# Side-chain preferences of a minibinder against a Chloroflexota metallopeptidase family protein

The target is a metallopeptidase family protein from Chloroflexota, and the sequence used here may represent a single domain of it. Its binding site is a largely helical surface, where aliphatic and aromatic side chains lie among charged residues and short loops.

Target sequence: MRRRRLRITPELVERVWSEILAALPPDLRRAVDNLAVLLEEEPDPEHRQALGLPPGEHLYGMFEGPAWAERERAPIAWPSRIRIFRRPLEADFGDDPFRLRAELRRTLLHELGHYFGLSEEAMSRLGLE

Starting sequence of the 79-residue minibinder: MIENISGLNKKEKEKLAKLFGYMLNVMYKFGVEVDIDDELELNKEYKKTDPEAYKNIKKYFLKSKKEIKKLKKEQEKKQ

Predicted structure:
């Protein structure tokens, strides 16, 4: 008997992202108005090289563009983005719907941390690797 | 450590520290292990290099610590 696999859809990403935003007070939600969330199939080789990832290491998401503090210091023309990578998440967690959703949320929280300038060491201590 | 805070003016430093403190509370609510003292320790170099930043970070991290402590007590009473 095969286990039912949960798929990551744009609707699921939007629901999980909305849950995170709803937990923020209204004045803090405005800080993320310039941050877009995109669902993509896989990271391309350029994304992996830019992050310095070891071969074979799955990449579930990435933050790209100016951090919040950089936007506050000077006008910046390009957008800030969180990219979520569907296939790596499904490959590692697709057999467990609750864990898949939890890992999607963890990935989104990780990339939001980068937008606010949280260092990789701070992320690691929080377990948001 | 909160990166990129040193280039901000006084008001912006406070806002970023507040955002971080509240984000740690949100992470705790979603099941992330959060140790506020650990996170504050990662910012200790600001004591010397940017005392205004450190003042705000400590202020809002301590507020976050109190909130997490309340949530832990409520959870223990309901067990």
């Amino acid at each position: 008997m095969r286990r039912r696999r949960l798929r990551i859809t744009p609707e699921l990403v939007e629901r999980v992202w909305s849950e995170i935003l709803a937990a923020l007070p209204p004045d803090l939600r405005r800080a993320v108005d310039n941050l877009a969330v995109l669902l993509e199939e896989e990271p391309d080789p350029e994304h992996r090289q830019a992050l310095g990832l070891p071969p074979g290491e799955h990449l579930y998401g990435m933050f790209e563009g100016p951090a919040w503090a950089e936007r506050e210091r000077a006008p910046i023309a390009w957008p800030s983005r969180i990219r979520i990578f569907r296939r790596p998440l499904e490959a590692d967690f697709g057999d467990d719907p609750f864990r898949l959703r939890a890992e999607l949320r963890r990935t989104l929280l990780h990339e939001l941390g980068h937008y606010f300038g949280l260092s990789e060491e701070a992320m690691s201590r929080l377990g948001l690797e | 450590m909160i990166e990129n805070i040193s280039g901000l003016n006084k008001k912006e430093k406070e806002k970023l520290a507040k955002l971080f403190g509240y984000m740690l509370n949100v992470m705790y609510k979603f099941g992330v292990e959060v140790d506020i003292d650990d996170e504050l320790e990662l910012n200790k170099e600001y004591k010397k290099t940017d005392p205004e930043a450190y003042k705000n970070i400590k202020k809002y991290f301590l507020k976050s610590k109190k909130e997490i402590k309340k949530l832990k007590k409520e959870q223990e009473k309901k067990q």

In the starting complex, the binder's first helix lies across target Leu28, Trp68, Leu112 and Phe116. Its N-terminal loop pairs with the backbone of target Gly117 and Ser119, and its second helix meets target Ala122, Arg125 and Leu126. All structures and binding effects described here are computed rather than measured. Each mutant carries mutations in the binder alone and is compared with the running best from which it is made, initially the starting design.

## 1. Lys15 to Asp and Leu16 to Val

Predicted affinity goes down with Lys15 to Asp and Leu16 to Val. Both original side chains rest against target Trp68, and the mutant cannot be placed reliably on the target. The shorter replacements may cover the indole ring less well, although their effects cannot be separated. Neither is kept.

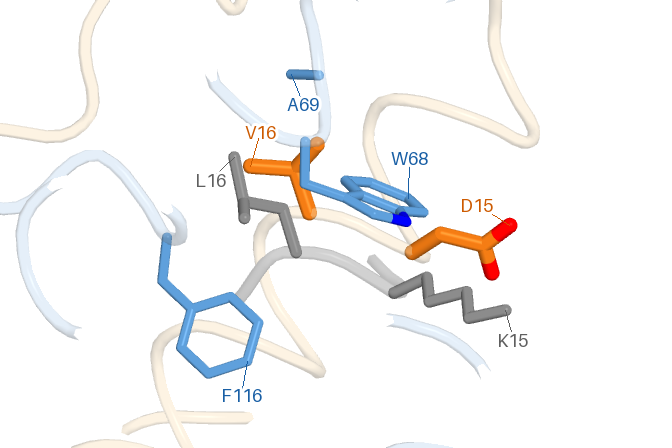
Lys15 to Asp and Leu16 to Val near target Trp68, Ala69 and Phe116, with old side chains gray, new ones orange and target residues blue, as in all close-ups. Here and below, any dashes link polar atoms that lie close in one sampled model; the text counts only contacts that most of the models share.

## 2. Leu8 to Ile, Phe20 to Met and Tyr22 to Val

Together, Leu8 to Ile, Phe20 to Met and Tyr22 to Val destabilize the modelled complex. Beforehand, Leu8 touches target Ala69, Phe20 lies on target Phe116, Gly117 and Leu118, and Tyr22 covers target Leu24, Pro25 and Leu28. The mutant has no dependable pose, so lost packing is only a plausible explanation. The starting design remains the running best.

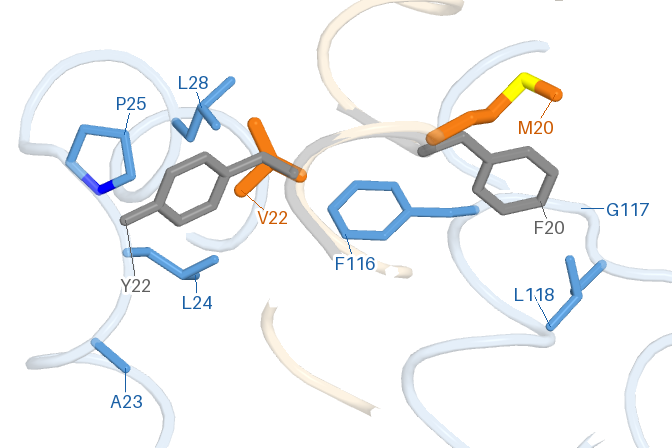
Phe20 to Met and Tyr22 to Val, laid onto the earlier pose, near target Pro25, Leu28, Phe116 and Leu118.

## 3. Met23 to Ile

In silico, the affinity of the Met23 to Ile mutant declines relative to the running best. Methionine reaches target Leu112 and Phe116, whereas the mutant's binding mode is uncertain. Since isoleucine is also hydrophobic, shape probably matters here, with a flexible, unbranched chain fitting better than one branched near the backbone. Met23 is retained.

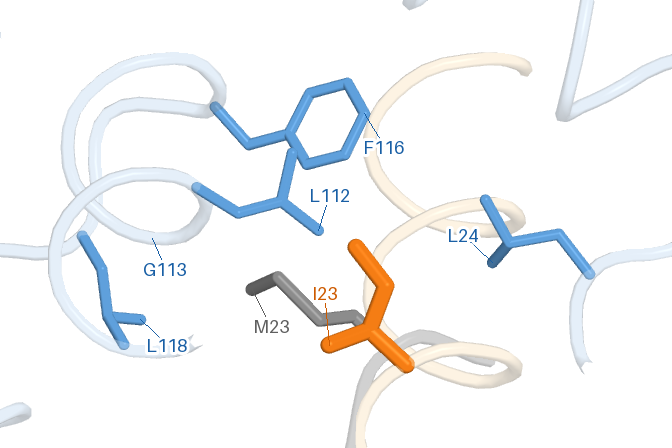
Met23 to Ile, superimposed on the earlier pose, beside target Leu112, Gly113 and Phe116.

## 4. Asn4 to Glu, Glu12 to Asn and Met23 to Arg

The predicted effect of Asn4 to Glu, Glu12 to Asn and Met23 to Arg is strongly unfavorable. Originally, the Asn4 backbone hydrogen-bonds to target Arg73, and Glu12 lies close to the like-charged target Glu72. No reliable pose emerges for the mutant. Placing arginine's charge against target Leu112 and Phe116 is a likely cost, though the other mutations may contribute. All are discarded.

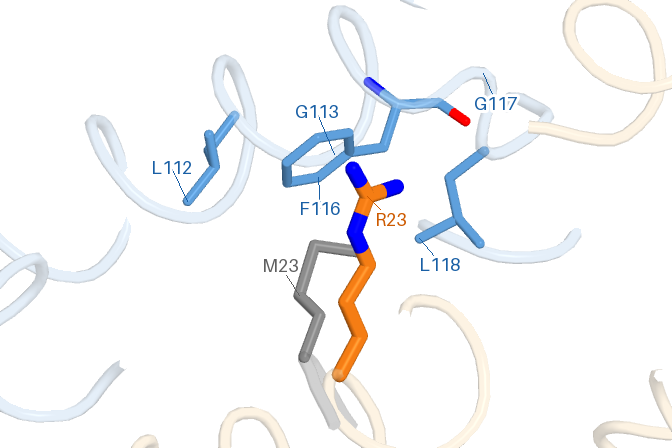
Met23 to Arg, laid onto the earlier pose, near target Leu112, Phe116 and Leu118.

## 5. Glu12 to Gln and Tyr22 to Gln

Predicted affinity rises sharply with Glu12 to Gln and Tyr22 to Gln. Neutral Gln12 rests against target Glu72 and hydrogen-bonds to its backbone, plausibly turning a repulsion into an attraction. Gln22 keeps only the target Pro25 contact of the former tyrosine, while binder Met23 now reaches target Leu28. Neither mutation can be credited alone, and both enter the running best.

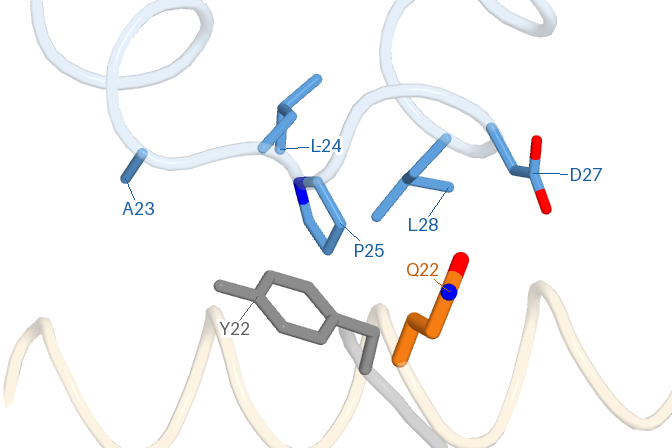
Tyr22 to Gln beside target Leu24, Pro25 and Leu28.

## 6. Ser6 to Pro, Gly7 to Lys and Leu19 to Tyr

Ser6 to Pro, Gly7 to Lys and Leu19 to Tyr greatly destabilize the predicted complex. Position 6 loses its backbone hydrogen bond to target Arg73, binder Leu8 parts from that arginine, and position 7 still only grazes it. Tyr19 meets the same target residues as leucine, but the pose shifts. A stiffer loop or a crowded ring could be responsible, and the mutant is set aside.

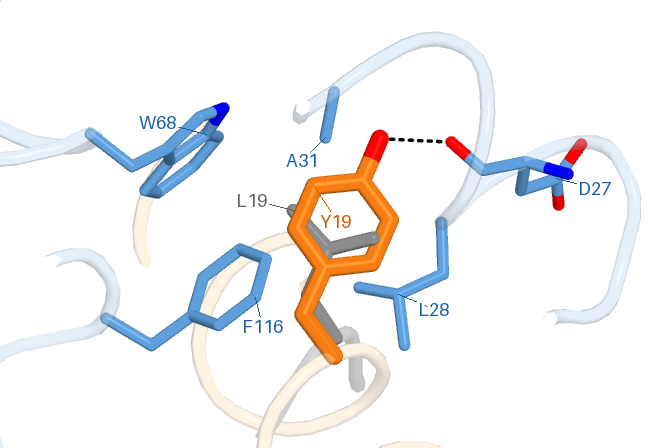
Leu19 to Tyr among target Asp27, Leu28, Ala31, Trp68 and Phe116.

## 7. Gln12 to Asp, Leu19 to Val and Met23 to Ile

With Gln12 to Asp, Leu19 to Val and Met23 to Ile, computed affinity falls below that of the running best. Asp12 gives up the hydrogen bond and restores a negative charge beside target Glu72, while Val19 no longer reaches target Asp27 or Ala31. Ile23 keeps methionine's partners, although this mutation was unfavorable alone. New contacts elsewhere with target Ala69 and Leu28 apparently do not compensate, and nothing is carried forward.

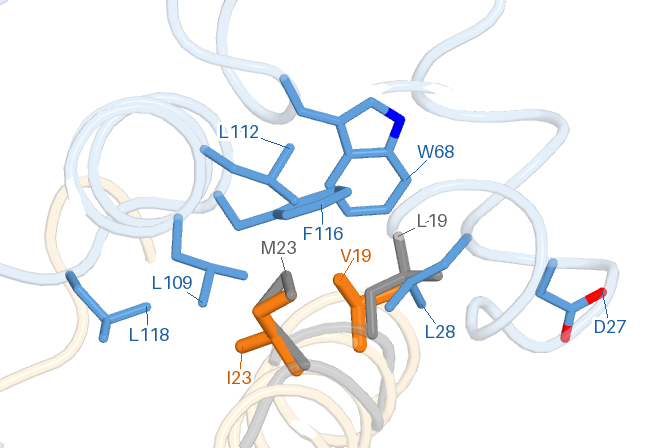
Leu19 to Val and Met23 to Ile near target Leu28, Trp68, Leu112 and Phe116.

## 8. Glu39 to Leu

For Glu39 to Leu, the binding prediction is favorable. Glutamate at this second-helix position touches target Leu126, whereas leucine also engages target Ala122, suggesting a better match to a nonpolar patch. Elsewhere, binder Met23 trades target Leu28 for Gly113, binder Met27 gains target Leu109, and some other packing is lost. Leu39 joins the running best.

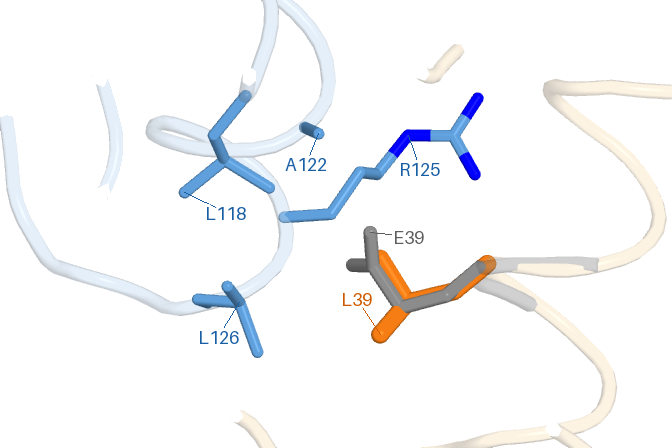
Glu39 to Leu beside target Ala122, Arg125 and Leu126.

## 9. Leu39 to Ser

Predicted affinity drops for the Leu39 to Ser mutant. The small, polar serine makes no lasting contact with the target, abandoning Ala122 and Leu126 on its surface, and binder Met27 loses target Leu109. This supports the inference that position 39 benefits from hydrophobic bulk. Leucine stays.

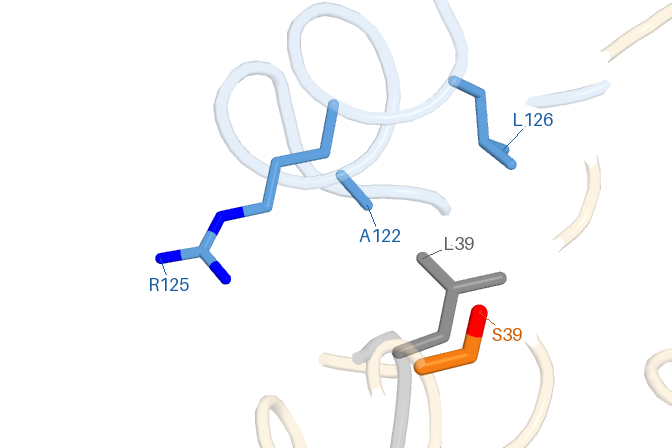
Leu39 to Ser near target Ala122, Arg125 and Leu126.

## 10. Glu3 to Met

Glu3 to Met destabilizes the computed complex. Glu3 forms a main-chain hydrogen bond with target Gly117 and lies against both it and target Ser119, whereas Met3 merely brushes the glycine. Binder Met1 also loses its backbone pairing with target Ser119. The side chain therefore seems to influence how the whole terminal loop sits, and Glu3 is retained.

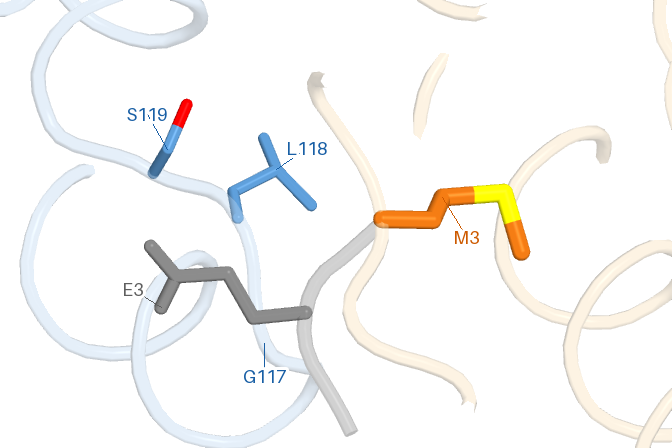
Glu3 to Met alongside target Gly117, Leu118 and Ser119.

## 11. Met1 to Leu and Lys15 to Tyr

In silico, Met1 to Leu with Lys15 to Tyr leaves affinity far below the running best. Leu1 preserves the backbone pairing with target Ser119 but loses a further hydrogen bond to it. Tyr15 keeps target Trp68 and adds target Asp27. Despite gains elsewhere, binder Leu19, Met23 and Met27 lose target Phe116, Leu112 and Leu109, respectively, which may outweigh the additions. Neither mutation is kept.

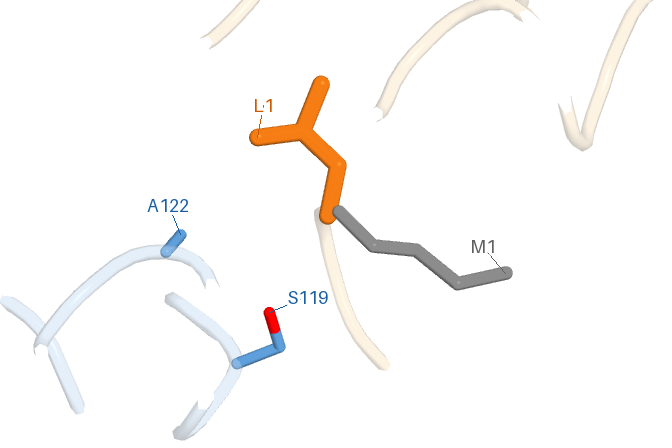
Met1 to Leu near target Ser119 and Ala122.

## 12. Gln12 to Tyr, Phe30 to Gln and Glu33 to Phe

The computed verdict on Gln12 to Tyr, Phe30 to Gln and Glu33 to Phe is strongly unfavorable. Tyr12 touches target Glu72 without the backbone hydrogen bond. Gln30 hydrogen-bonds to target Arg105 and meets target Leu109, but forfeits the ring's packing against target Ile20 and Ala23. Position 33 remains peripheral, so the losses at positions 12 and 30 are the likelier causes. The running best stands.

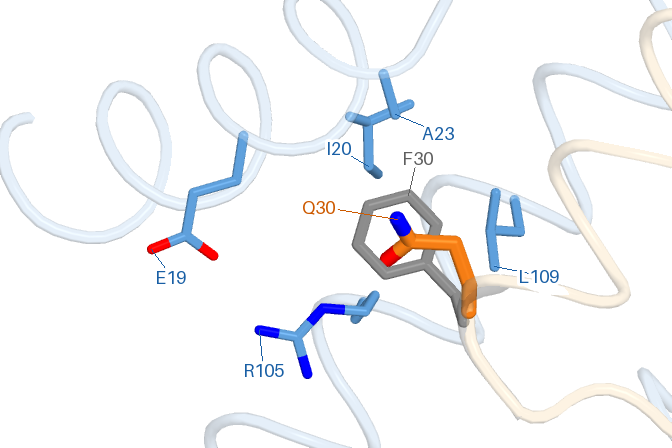
Phe30 to Gln among target Ile20, Ala23, Arg105 and Leu109.

## 13. Met23 to Gln and Leu42 to Phe

Predicted affinity falls steeply with Met23 to Gln and Leu42 to Phe. In the running best, Met23 contacts target Leu112, Gly113 and Phe116, and Leu42 contacts target Glu121, Ala122 and Arg125. The mutant cannot be positioned with confidence. An amide in a hydrophobic patch or an oversized ring on the second helix could explain this, and both are dropped.

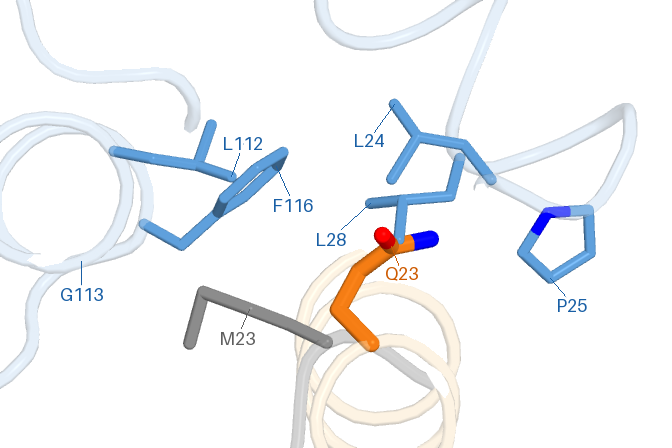
Met23 to Gln, superimposed on the earlier pose, near target Leu28, Leu112 and Phe116.

## 14. Glu3 to Arg

Glu3 to Arg leaves the predicted stability of the complex essentially unchanged. Arginine preserves the main-chain bond to target Gly117 and the packing against it and target Ser119. Given the methionine result, this position appears to suit a long, hydrophilic side chain of either charge. The running best keeps Glu3.

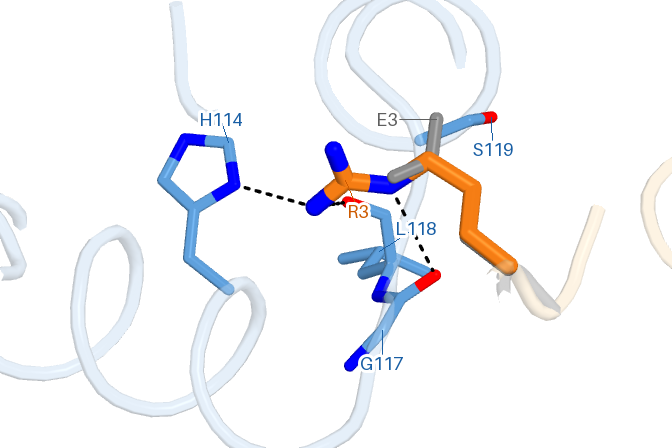
Glu3 to Arg near target His114, Gly117 and Ser119.

## 15. Glu33 to Lys

The computed affinity of the Glu33 to Lys mutant is on par with the running best. Either side chain only skims target Arg125 and Leu126, so this loop position is probably too peripheral for its charge to matter. The mutation is not adopted.

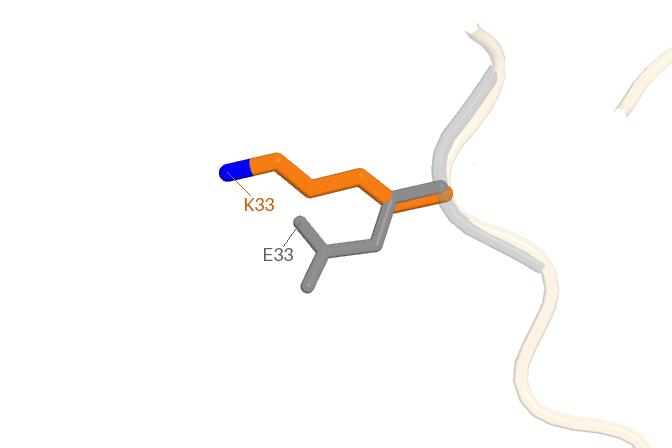
Glu33 to Lys, with no target residue close enough to be drawn.

## 16. Leu16 to Gln, Phe20 to Val and Asn56 to Leu

The predicted effect of Leu16 to Gln, Phe20 to Val and Asn56 to Leu is favorable. Gln16 stays against target Trp68 and adds a hydrogen bond to the backbone of target Phe116, while the smaller Val20 still touches target Phe116 and Leu118. Position 56, in the third helix, has no persistent target contact in either form. Nearby packing shifts toward target Leu28 and Leu126 and away from target Gly113 and Leu109. The new bond is a plausible contributor, but no mutant isolates it, and all three mutations are carried forward.

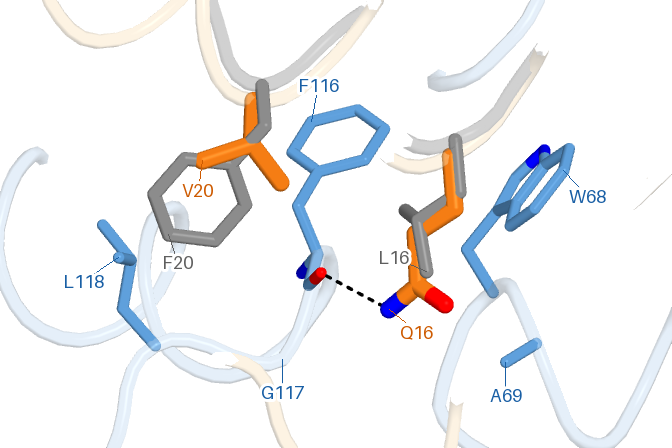
Leu16 to Gln and Phe20 to Val beside target Trp68, Phe116 and Leu118.

## 17. Lys15 to Asn and Asp38 to Asn

Predicted affinity stays about the same with Lys15 to Asn and Asp38 to Asn. Asn15 maintains contact with target Trp68. Asn38 replaces a salt bridge to target Arg125 with hydrogen bonds, and binder Glu41 takes over the ion pair, which may balance the exchange. Neither mutation is adopted.

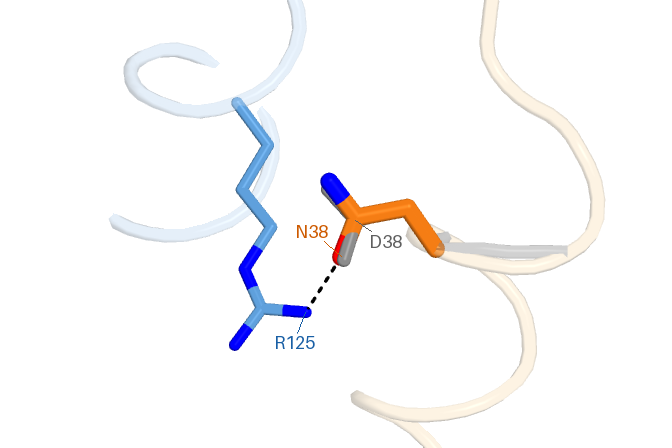
Asp38 to Asn beside target Arg125.

## The final design and the preferences of the site

The overall best is mutant 16, which has a confidently modelled interface and is predicted to bind far better than the starting design. It carries Glu12 to Gln, Leu16 to Gln, Phe20 to Val, Tyr22 to Gln, Glu39 to Leu and Asn56 to Leu.

Final sequence: MIENISGLNKKQKEKQAKLVGQMLNVMYKFGVEVDIDDLLELNKEYKKTDPEAYKLIKKYFLKSKKEIKKLKKEQEKKQ

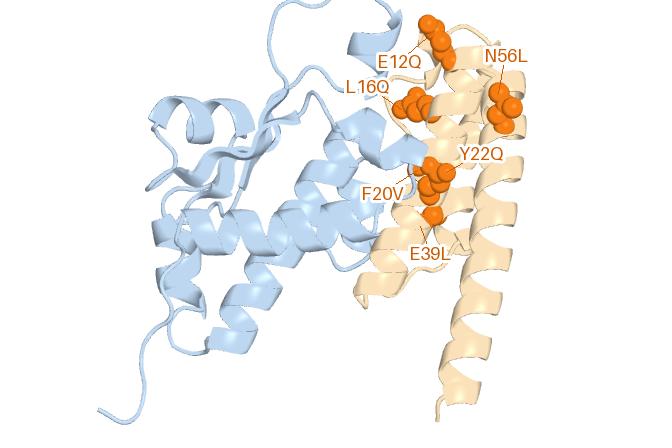
The final complex, with the target pale blue, the binder pale orange and side chains that differ from the start as orange spheres.

The predictions favor a hydrophobic face on the binder's first helix, with Leu19 against target Leu28, Trp68 and Phe116, flexible Met23 against target Leu112 and Phe116, and aromatic Phe30 against target Ile20 and Ala23. On the second helix, they favor Leu39 over target Ala122 and Leu126. Single mutations support the choices at positions 23 and 39, while the others rest on combined changes.

Around this core, the models favor neutral amides at binder positions 12 and 16 that reach the target's backbone, and a long, hydrophilic residue at position 3 that preserves the terminal loop's pairing. Valine suffices at position 20 and glutamine at 22, while positions 33 and 38 tolerate the polar exchanges tried. The predictions argue against isoleucine at 23, serine at 39 and methionine at 3. More tentatively, they disfavor polar side chains at 23 or 30, a change of size at 19, and a negative charge beside target Glu72.